The target was a bacterial protein containing a NifU N-terminal domain, a family associated with iron-sulfur cluster assembly. Its sequence, which may represent one domain of the protein, was: MNLEKSKKRIAKRVKMSRQGYPEITIEYFGKAAGCADGVSVKFCLEEGAEIQEQRFSSVIDAREDEAIQSAMVKIIERSEAMSVVQIEGVTAVG

The binder was a nanobody, with the starting sequence: QVQLQESGGGSVQPGGSLTLSCAASGYIFSVLHMGWFRQAPGKENEGVAAISDDGDTTTYADSVKGRFTISRDNAKDTVYLRMNSLKPEDTAIYYCASLRNTGLGSGNVWYWGQGTQVTVSS

Co-folded model of the target and the binder:
Amino acid sequence: MNLEKSKKRIAKRVKMSRQGYPEITIEYFGKAAGCADGVSVKFCLEEGAEIQEQRFSSVIDAREDEAIQSAMVKIIERSEAMSVVQIEGVTAVG
Amino acid sequence: QVQLQESGGGSVQPGGSLTLSCAASGYIFSVLHMGWFRQAPGKENEGVAAISDDGDTTTYADSVKGRFTISRDNAKDTVYLRMNSLKPEDTAIYYCASLRNTGLGSGNVWYWGQGTQVTVSS
């Protein structure tokens, strides 16, 4: 899937998201705020359910990694997520 | 928590067959490209076979073409490696892996399984 189409589709789902389940939470992380080393995608099927987490690593900025962005679109669509929440920025990790 | 669990390894005589299985848990399997890698004693890890998330694209190392078949069952969250016409050179620890794409380089791997031993000897 094209990088720009994937990014646009994810951005639209985050912008138009409402509360509800299943819920997906997207969090980018890295050693520095300017470059994401990876992304954490958390999936919660229903209120109170155990959270499942999938991480994808990248040798470039994960926000510009076509494989990662395409995988996230597929997760959102194939999980039939009601809500998609993206944590702003890049979370620093040691 | 993503986990990949291989099974089906064992000992077999040359010319024999084995089928390896890899069960995935902890995420949506149908979004993952999957592959098999192997490492023989004293050798570098080598990609053996890969399959796209939808199963439409497969890639094989030249050394196993025509003998090995990769397949997947997304309803069971499982990928398979059917190995026929086994040779002593196929002796290795075989690893299931999730992949960025269907390339056979180890730099393409996101997650490794724990491995299963395949031994081919008379």
């Amino acid at each position: 899937m094209n990088l720009e189409k994937s990014k646009k589709r994810i951005a639209k789902r985050v912008k138009m998201s409402r509360q509800g389940y299943p819920e997906i939470t997207i969090e980018y992380f890295g050693k520095a705020a300017g470059c994401a080393d990876g992304v954490s995608v958390k999936f919660c099927l229903e209120e109170g359910a155990e959270i499942q987490e999938q991480r994808f690593s990248s040798v470039i900025d994960a926000r510009e990694d076509e494989a990662i962005q395409s995988a996230m679109v597929k997760i959102i669509e194939r999980s039939e997520a009601m809500s998609v929440v993206q944590i702003e920025g890049v979370t620093a990790v040691g | 928590q993503v986990q990949l669990q291989e099974s089906g390894g064992g000992s077999v005589q040359p010319g024999g067959s084995l089928t390896l299985s890899c069960a995935a848990s902890g995420y949506i399997f149908s979004v993952l490209h999957m592959g098999w890698f192997r490492q023989a004693p004293g050798k570098e890890n080598e990609g053996v076979a890969a399959i796209s998330d939808d199963g439409d694209t497969t890639t094989y190392a030249d050394s196993v073409k025509g003998r090995f078949t990769i397949s997947r069952d997304n309803a069971k969250d499982t990928v398979y490696l059917r190995m026929n016409s086994l040779k002593p050179e196929d002796t290795a620890i075989y690893y299931c892996a999730s992949l960025r794409n269907t390339g056979l380089g180890s730099g393409n791997v996101w997650y490794w399984g724990q491995g299963t031993q395949v031994t081919v000897s008379s």

The target site comprised a helical face running from A67 to S79, the neighbouring strands and the loop residue D65. Numbering was sequential along each chain and followed no antibody scheme. All structures were computed, and each effect came from comparing predicted interfaces, not from measurement. Every candidate was made from the best design so far, termed the template, and its substitutions were carried forward only if it surpassed that design.

With Y27→H/R100→E, the template was predicted to remain by far the better binder. In the starting nanobody, Y27 of CDR1 lay against target Q54, while R100 of CDR3 formed a salt bridge with target D65 and rested on A67. The candidate could not be placed reliably. A glutamate facing D65 would turn attraction into repulsion, although the histidine might also have contributed.

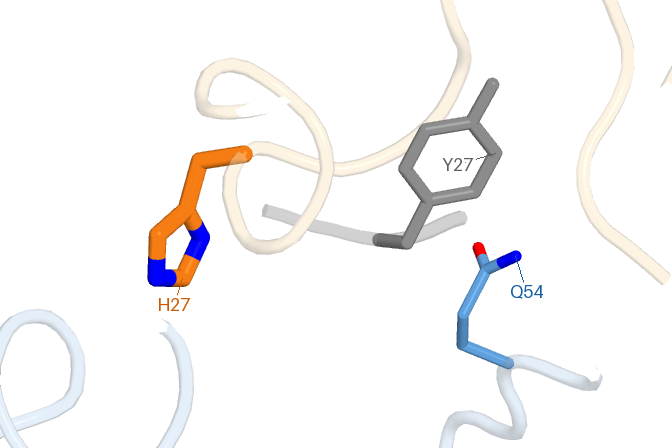
Y27→H near target Q54, with the variant laid onto the earlier design's pose and, as in all close-ups, the old side chain gray, the new one orange and target residues blue. In every panel, a dashed line is a polar contact in that particular model; some don't hold up in repeat predictions, and the text doesn't count them.

In silico, W110→I lowered affinity sharply. This CDR3 tryptophan had covered target F56, A67 and I68 and made a hydrogen bond to the backbone of S57. Isoleucine gave no dependable binding geometry, suggesting that hydrophobicity alone could not replace the broad ring.

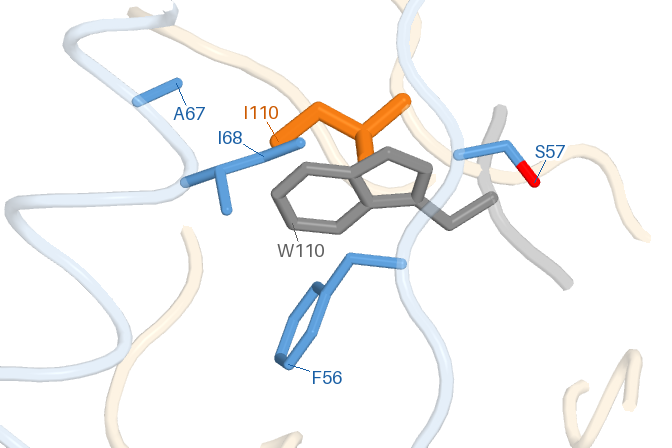
W110→I with target F56, S57, A67 and I68.

For W110→K, predicted binding deteriorated severely, and the arrangement of the complex was again uncertain. Lysine has length but no flat surface, and its charge was presumably ill suited to the nonpolar patch around target F56 and I68.

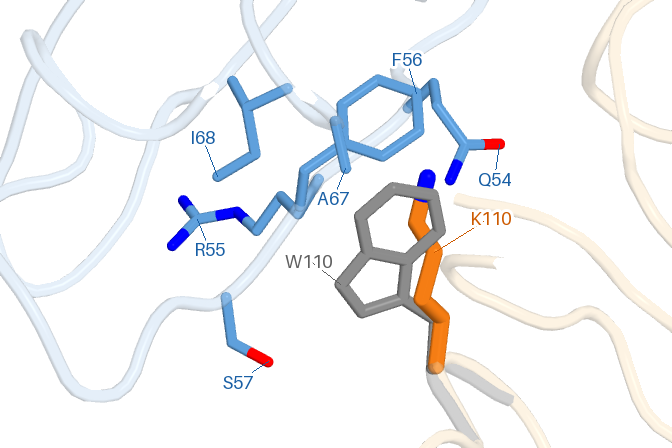
W110→K laid onto the earlier design's pose, with target Q54, R55, F56, S57, A67 and I68.

T57→I seemed to leave modelled affinity essentially intact. Neither threonine nor isoleucine at this CDR2 position made lasting contact with the target, so the added hydrophobicity apparently had nothing to act on.

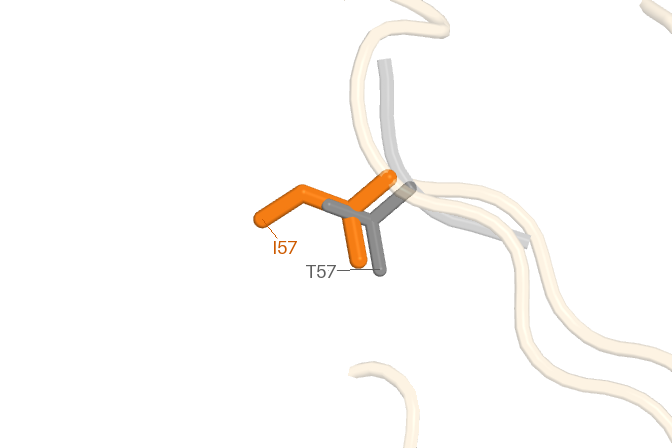
T57→I, with no target residue close enough to be drawn.

Compared with the template, Y27→I/R100→K was predicted to be the weaker binder. The nanobody's I27 reached target F43 and Q52 as well as Q54, but K100 lost the salt bridge to D65 and only grazed A67. Lysine conserves the charge while lacking arginine's reach and forked tip, which plausibly outweighed any gain in CDR1, though the two effects were not separated.

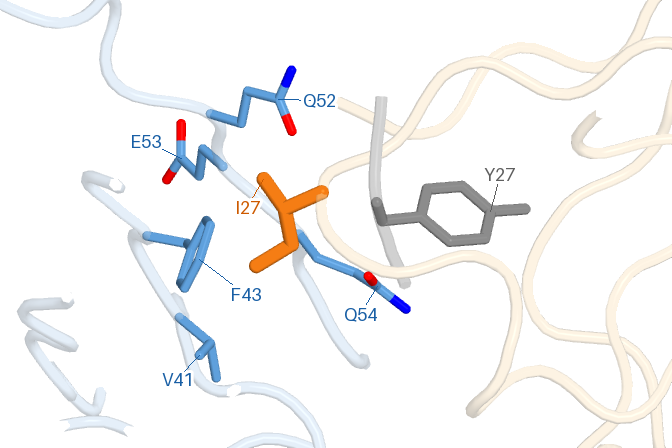
Y27→I with target V41, F43, Q52, E53 and Q54.

G26→H/W110→Y gave a binder predicted to be on par with the template. In CDR1, where glycine had merely brushed target Q52, histidine packed against F43 and Q54 and hydrogen-bonded to the latter, while the adjacent Y27 lost its contact with Q54. In CDR3, tyrosine retained target F56 but gave up A67, I68 and the bond to S57. Gains in one loop may have offset losses in the other, so tyrosine was not shown to equal tryptophan.

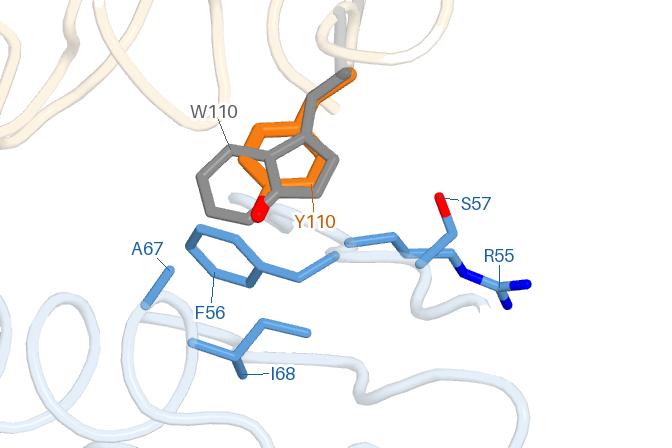
W110→Y with target R55, F56, S57, A67 and I68.

With S30→R, the template was roughly matched in predicted binding. This CDR1 position hydrogen-bonded to target R78 through its backbone, an interaction that arginine preserved. Nearby, binder I28 moved from target S79 to Q54, which binder Y27 released, with no evident net benefit.

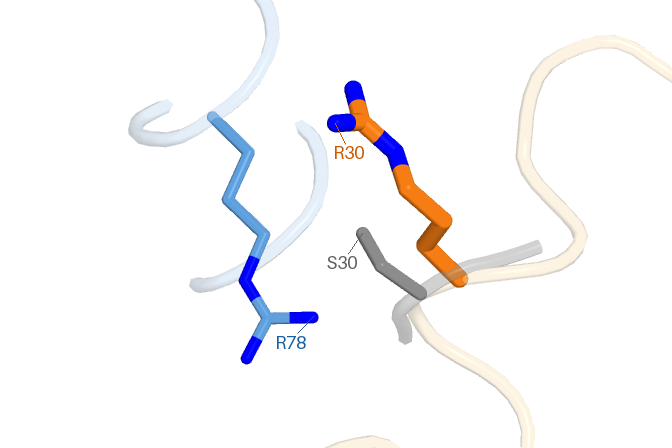
S30→R with target R78.

In silico, W110→V reduced affinity greatly and left the nanobody without a well-defined position. Valine probably fell short as isoleucine had, being too small to span target F56, A67 and I68 and having no side-chain donor for the S57 backbone.

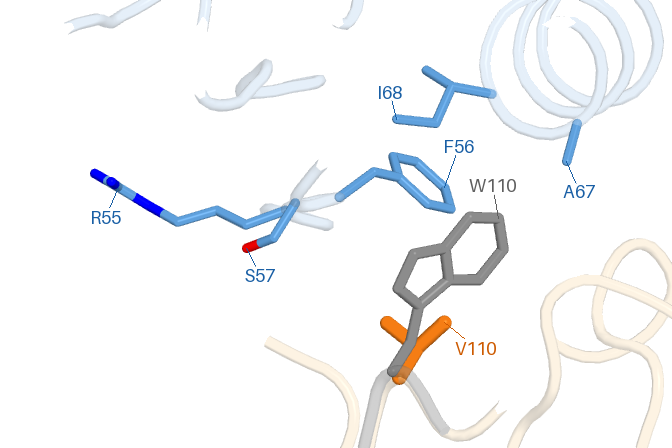
W110→V with target R55, F56, S57, A67 and I68.

For R100→A/W110→Y, computed binding fell steeply, and no trustworthy complex emerged. Alanine could not pair with target D65, and tyrosine had already shown reduced coverage of the nonpolar patch. Weakening both CDR3 anchors, without the earlier histidine at binder position 26, was probably more than the interface could tolerate.

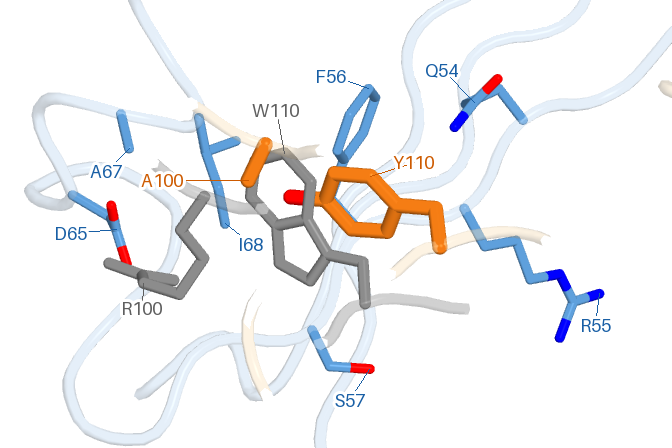
R100→A/W110→Y with target Q54, R55, F56, S57, D65, A67 and I68.

S30→Y appeared to leave predicted affinity much as it was. Tyrosine kept the backbone hydrogen bond to target R78 and added packing against it, while binder Y27 and I28 shifted as they had with arginine. The similar results for such different residues suggested that this side chain mattered little in the starting pose.

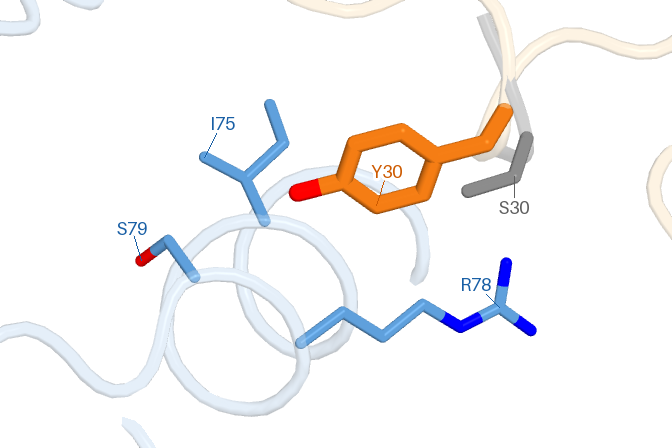
S30→Y with target I75, R78 and S79.

Against the template, Y27→L/V31→I was expected to be an equally good binder. In CDR1, I31 extended valine's contacts with target K74 and I75 to include R78, but L27 scarcely reached Q54. Binder V2 also lost Q54, and binder I28 lost S79, so the gain and losses may have cancelled.

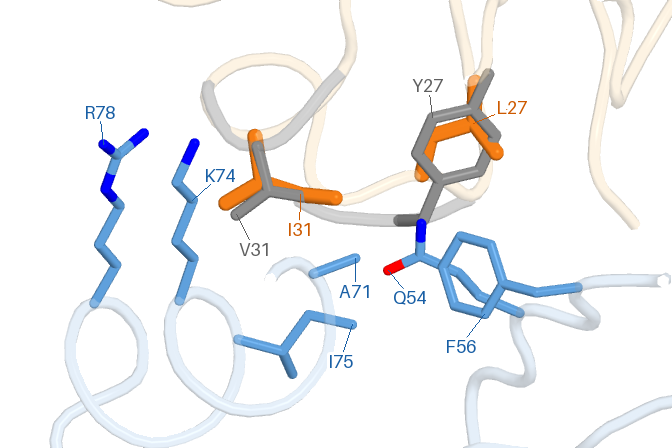
Y27→L/V31→I with target Q54, F56, A71, K74, I75 and R78.

I28→V/S30→I produced a better predicted binder, which became the template. Whereas binder I28 had lain on target I75 and S79 in the helix, V28 packed against strand residues Q52 and Q54 and made a backbone hydrogen bond to Q52. Binder I30 lost the serine's bond to R78 and had no stable partner.

The changes spread further. Binder Y27 moved from target Q54 to L45, binder L32 gained target A71, and framework D77 replaced binder D53 in the salt bridge with target R78. Binder Y111 lost its bond to the target R55 backbone. The benefit seemed to come from a reseating of CDR1 and could not be assigned to either substitution alone.

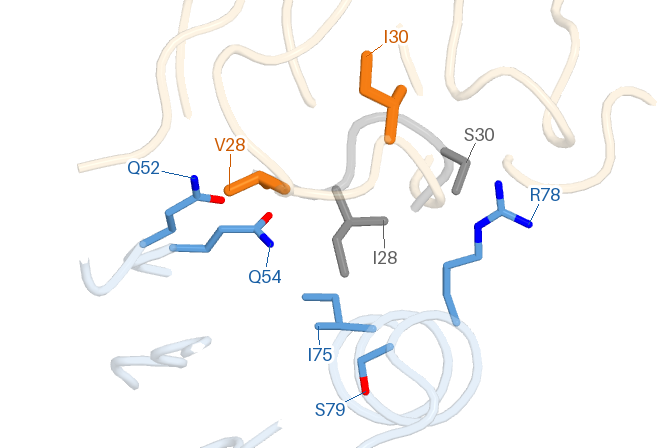
I28→V/S30→I with target Q52, Q54, I75, R78 and S79.

With F29→Y, the new template was predicted to remain the better binder. This CDR1 phenylalanine sat between strand and helix, against target F43, R78 and S79. Tyrosine lost those contacts and only skimmed Q54, perhaps because its hydroxyl found neither room nor a polar partner there.

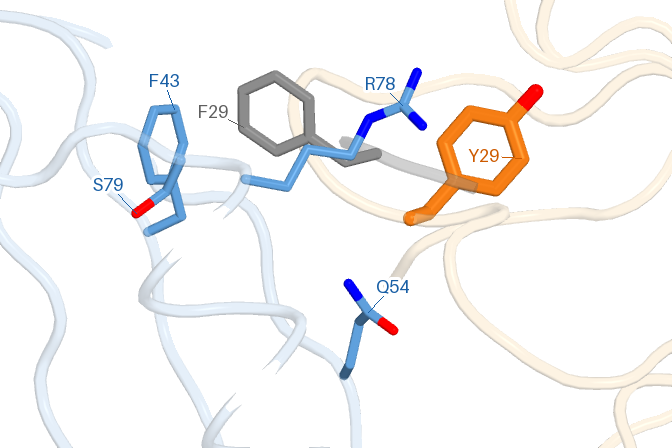
F29→Y with target F43, Q54, R78 and S79.

In silico, D53→T weakened affinity substantially. Threonine at this CDR2 position still lay against target K74 but could not form the aspartate's salt bridge. Binder Y111 also switched its hydrogen bond from target Q54 to the R55 backbone. Since the packing on K74 survived, the missing charge was the likeliest cause.

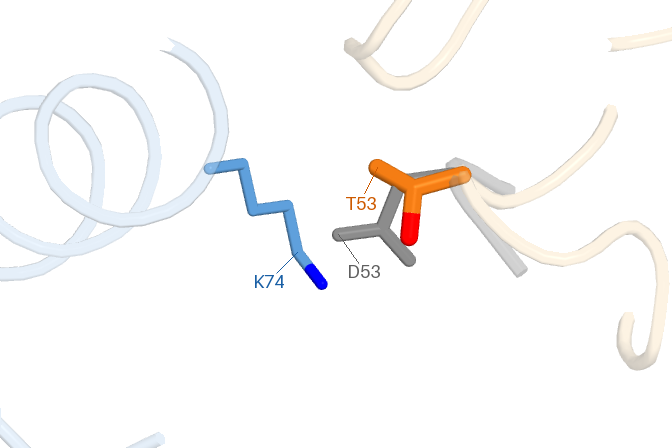
D53→T with target K74.

For R100→H, predicted binding deteriorated markedly. Histidine still touched target A67 and both packed against and hydrogen-bonded to D65, but the salt bridge was gone. Binder Y27 also lost target L45, and W110 lost A71. A shorter, mostly neutral side chain appeared to be a poor replacement for arginine, even when it reached the same partner.

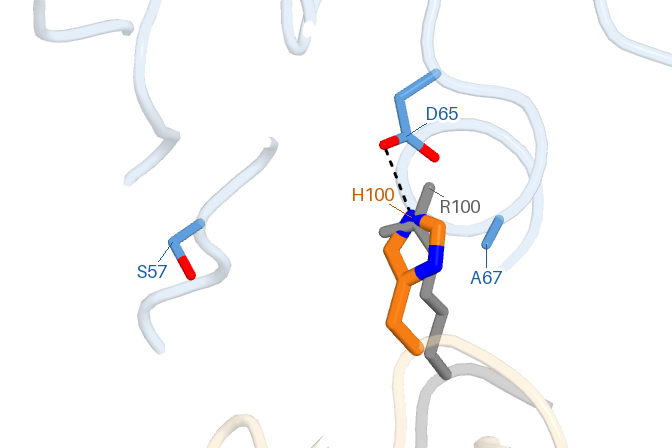
R100→H with target S57, D65 and A67.

L32→R/D53→T seemed to diminish modelled affinity drastically, leaving no credible placement on the target. In CDR1, L32 had packed against target F56 and A71, a nonpolar setting unlikely to welcome arginine. However, removing the CDR2 partner of target K74 had been very costly by itself, so the arginine's share was unclear.

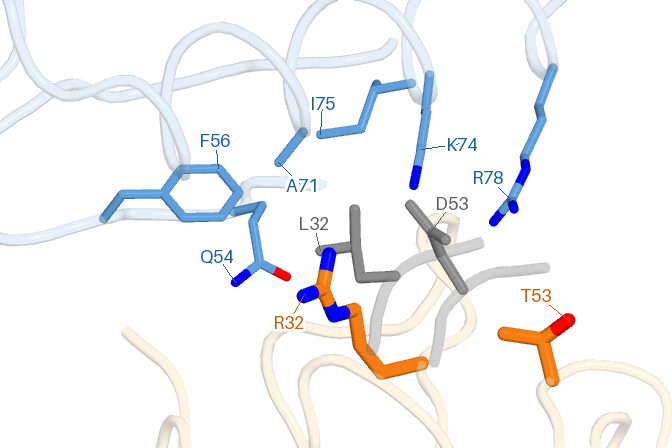
L32→R/D53→T with target Q54, F56, A71, K74, I75 and R78.

Relative to the template, V28→E/L32→N was predicted to be a much weaker binder. Binder E28 lost valine's hold on target Q52 and made only glancing contact with Q54, I75, R78 and S79. Binder N32 just brushed target Q54 and F56, and neither it nor W110 retained A71. Together, the polar substitutions probably undid the close nonpolar packing of CDR1.

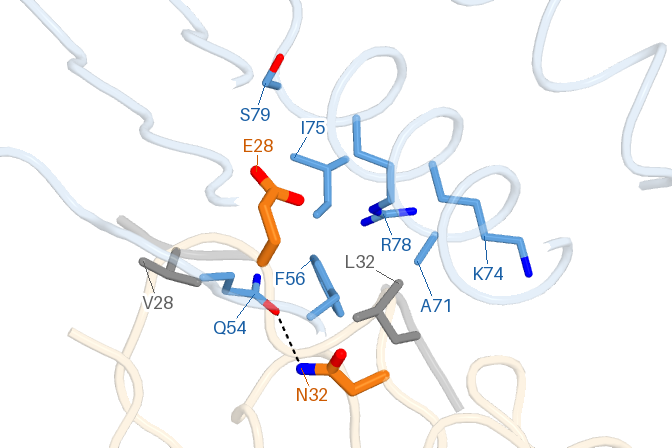
V28→E/L32→N with target Q54, F56, A71, K74, I75, R78 and S79.

G26→A yielded a better predicted binder and was adopted into the template. Alanine packed against target F43 and Q52, where glycine had made only marginal contact with Q52. Binder S25 gained a hydrogen bond to target Q52, F29 reached V41, and Y27 moved from L45 to R78. Hydrogen bonds from the binder Y27 backbone to Q52 and from Y111 to Q54 were lost. The methyl group may have both filled a small space and steadied the loop.

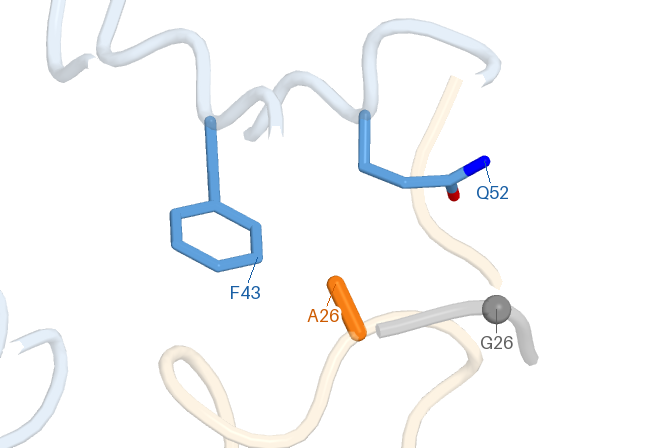
G26→A with target F43 and Q52, the old binder laid onto the new pose.

With Y111→N, the template was outperformed in predicted binding, and the substitution was retained. The CDR3 tyrosine had by then kept only slight contact with target Q54, whereas asparagine packed against it. A compact polar residue may have fitted better beside the glutamine, although this small change in contact only partly explained the result.

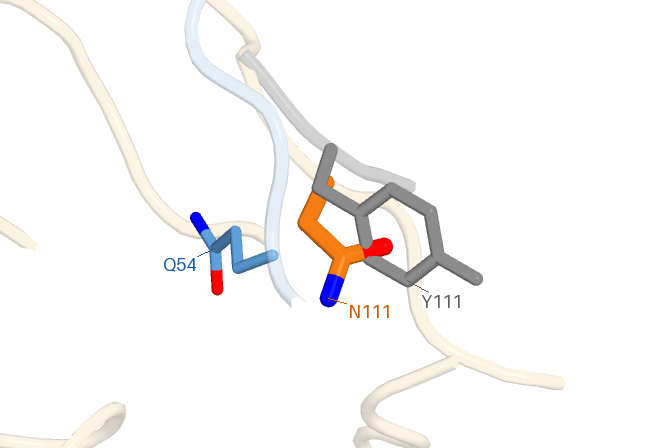
Y111→N with target Q54.

The best design overall therefore carried G26→A/I28→V/S30→I/Y111→N. It had a confidently modelled interface and was predicted to bind far better than the starting nanobody. Its sequence was: QVQLQESGGGSVQPGGSLTLSCAASAYVFIVLHMGWFRQAPGKENEGVAAISDDGDTTTYADSVKGRFTISRDNAKDTVYLRMNSLKPEDTAIYYCASLRNTGLGSGNVWNWGQGTQVTVSS

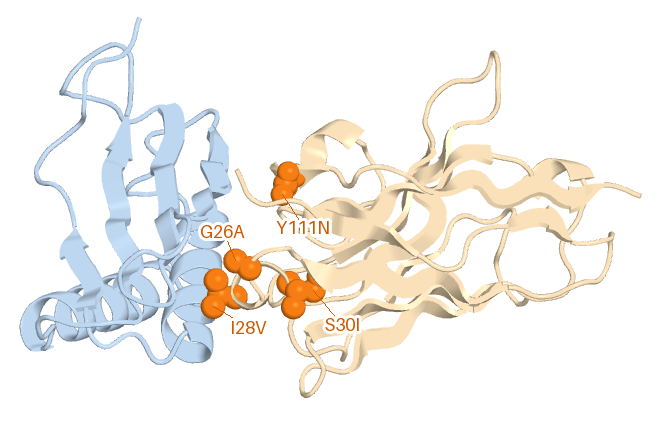
The whole final complex, with the target pale blue, the binder pale orange and the side chains that differ from the start as orange spheres.

Taken together, the predictions favored a nonpolar core flanked by complementary charges. Binder W110 supplied a large aromatic surface for target F56, A67, I68 and A71, along with a hydrogen bond to the S57 backbone. Binder R100 paired with target D65, while binder D53 and D77 met target K74 and R78, respectively, although D77 was never varied.

In CDR1, the models favored nonpolar side chains across the strands and helix. In the final pose, A26 lay on target F43 and Q52, V28 on F43, I75, R78 and S79, and F29 on V41, F43, Q52, Q54 and I75, with V31 and L32 continuing along the helix. Small polar residues suited the target's glutamines, binder S25 bonding to Q52 and S98 to Q54, with N111 alongside. Binder positions 30 and 57 appeared tolerant.

The predictions argued against aliphatic or charged replacements for binder W110, any tested replacement of R100, loss of the charge at D53, a hydroxyl on F29, and polar residues introduced together at positions 28 and 32.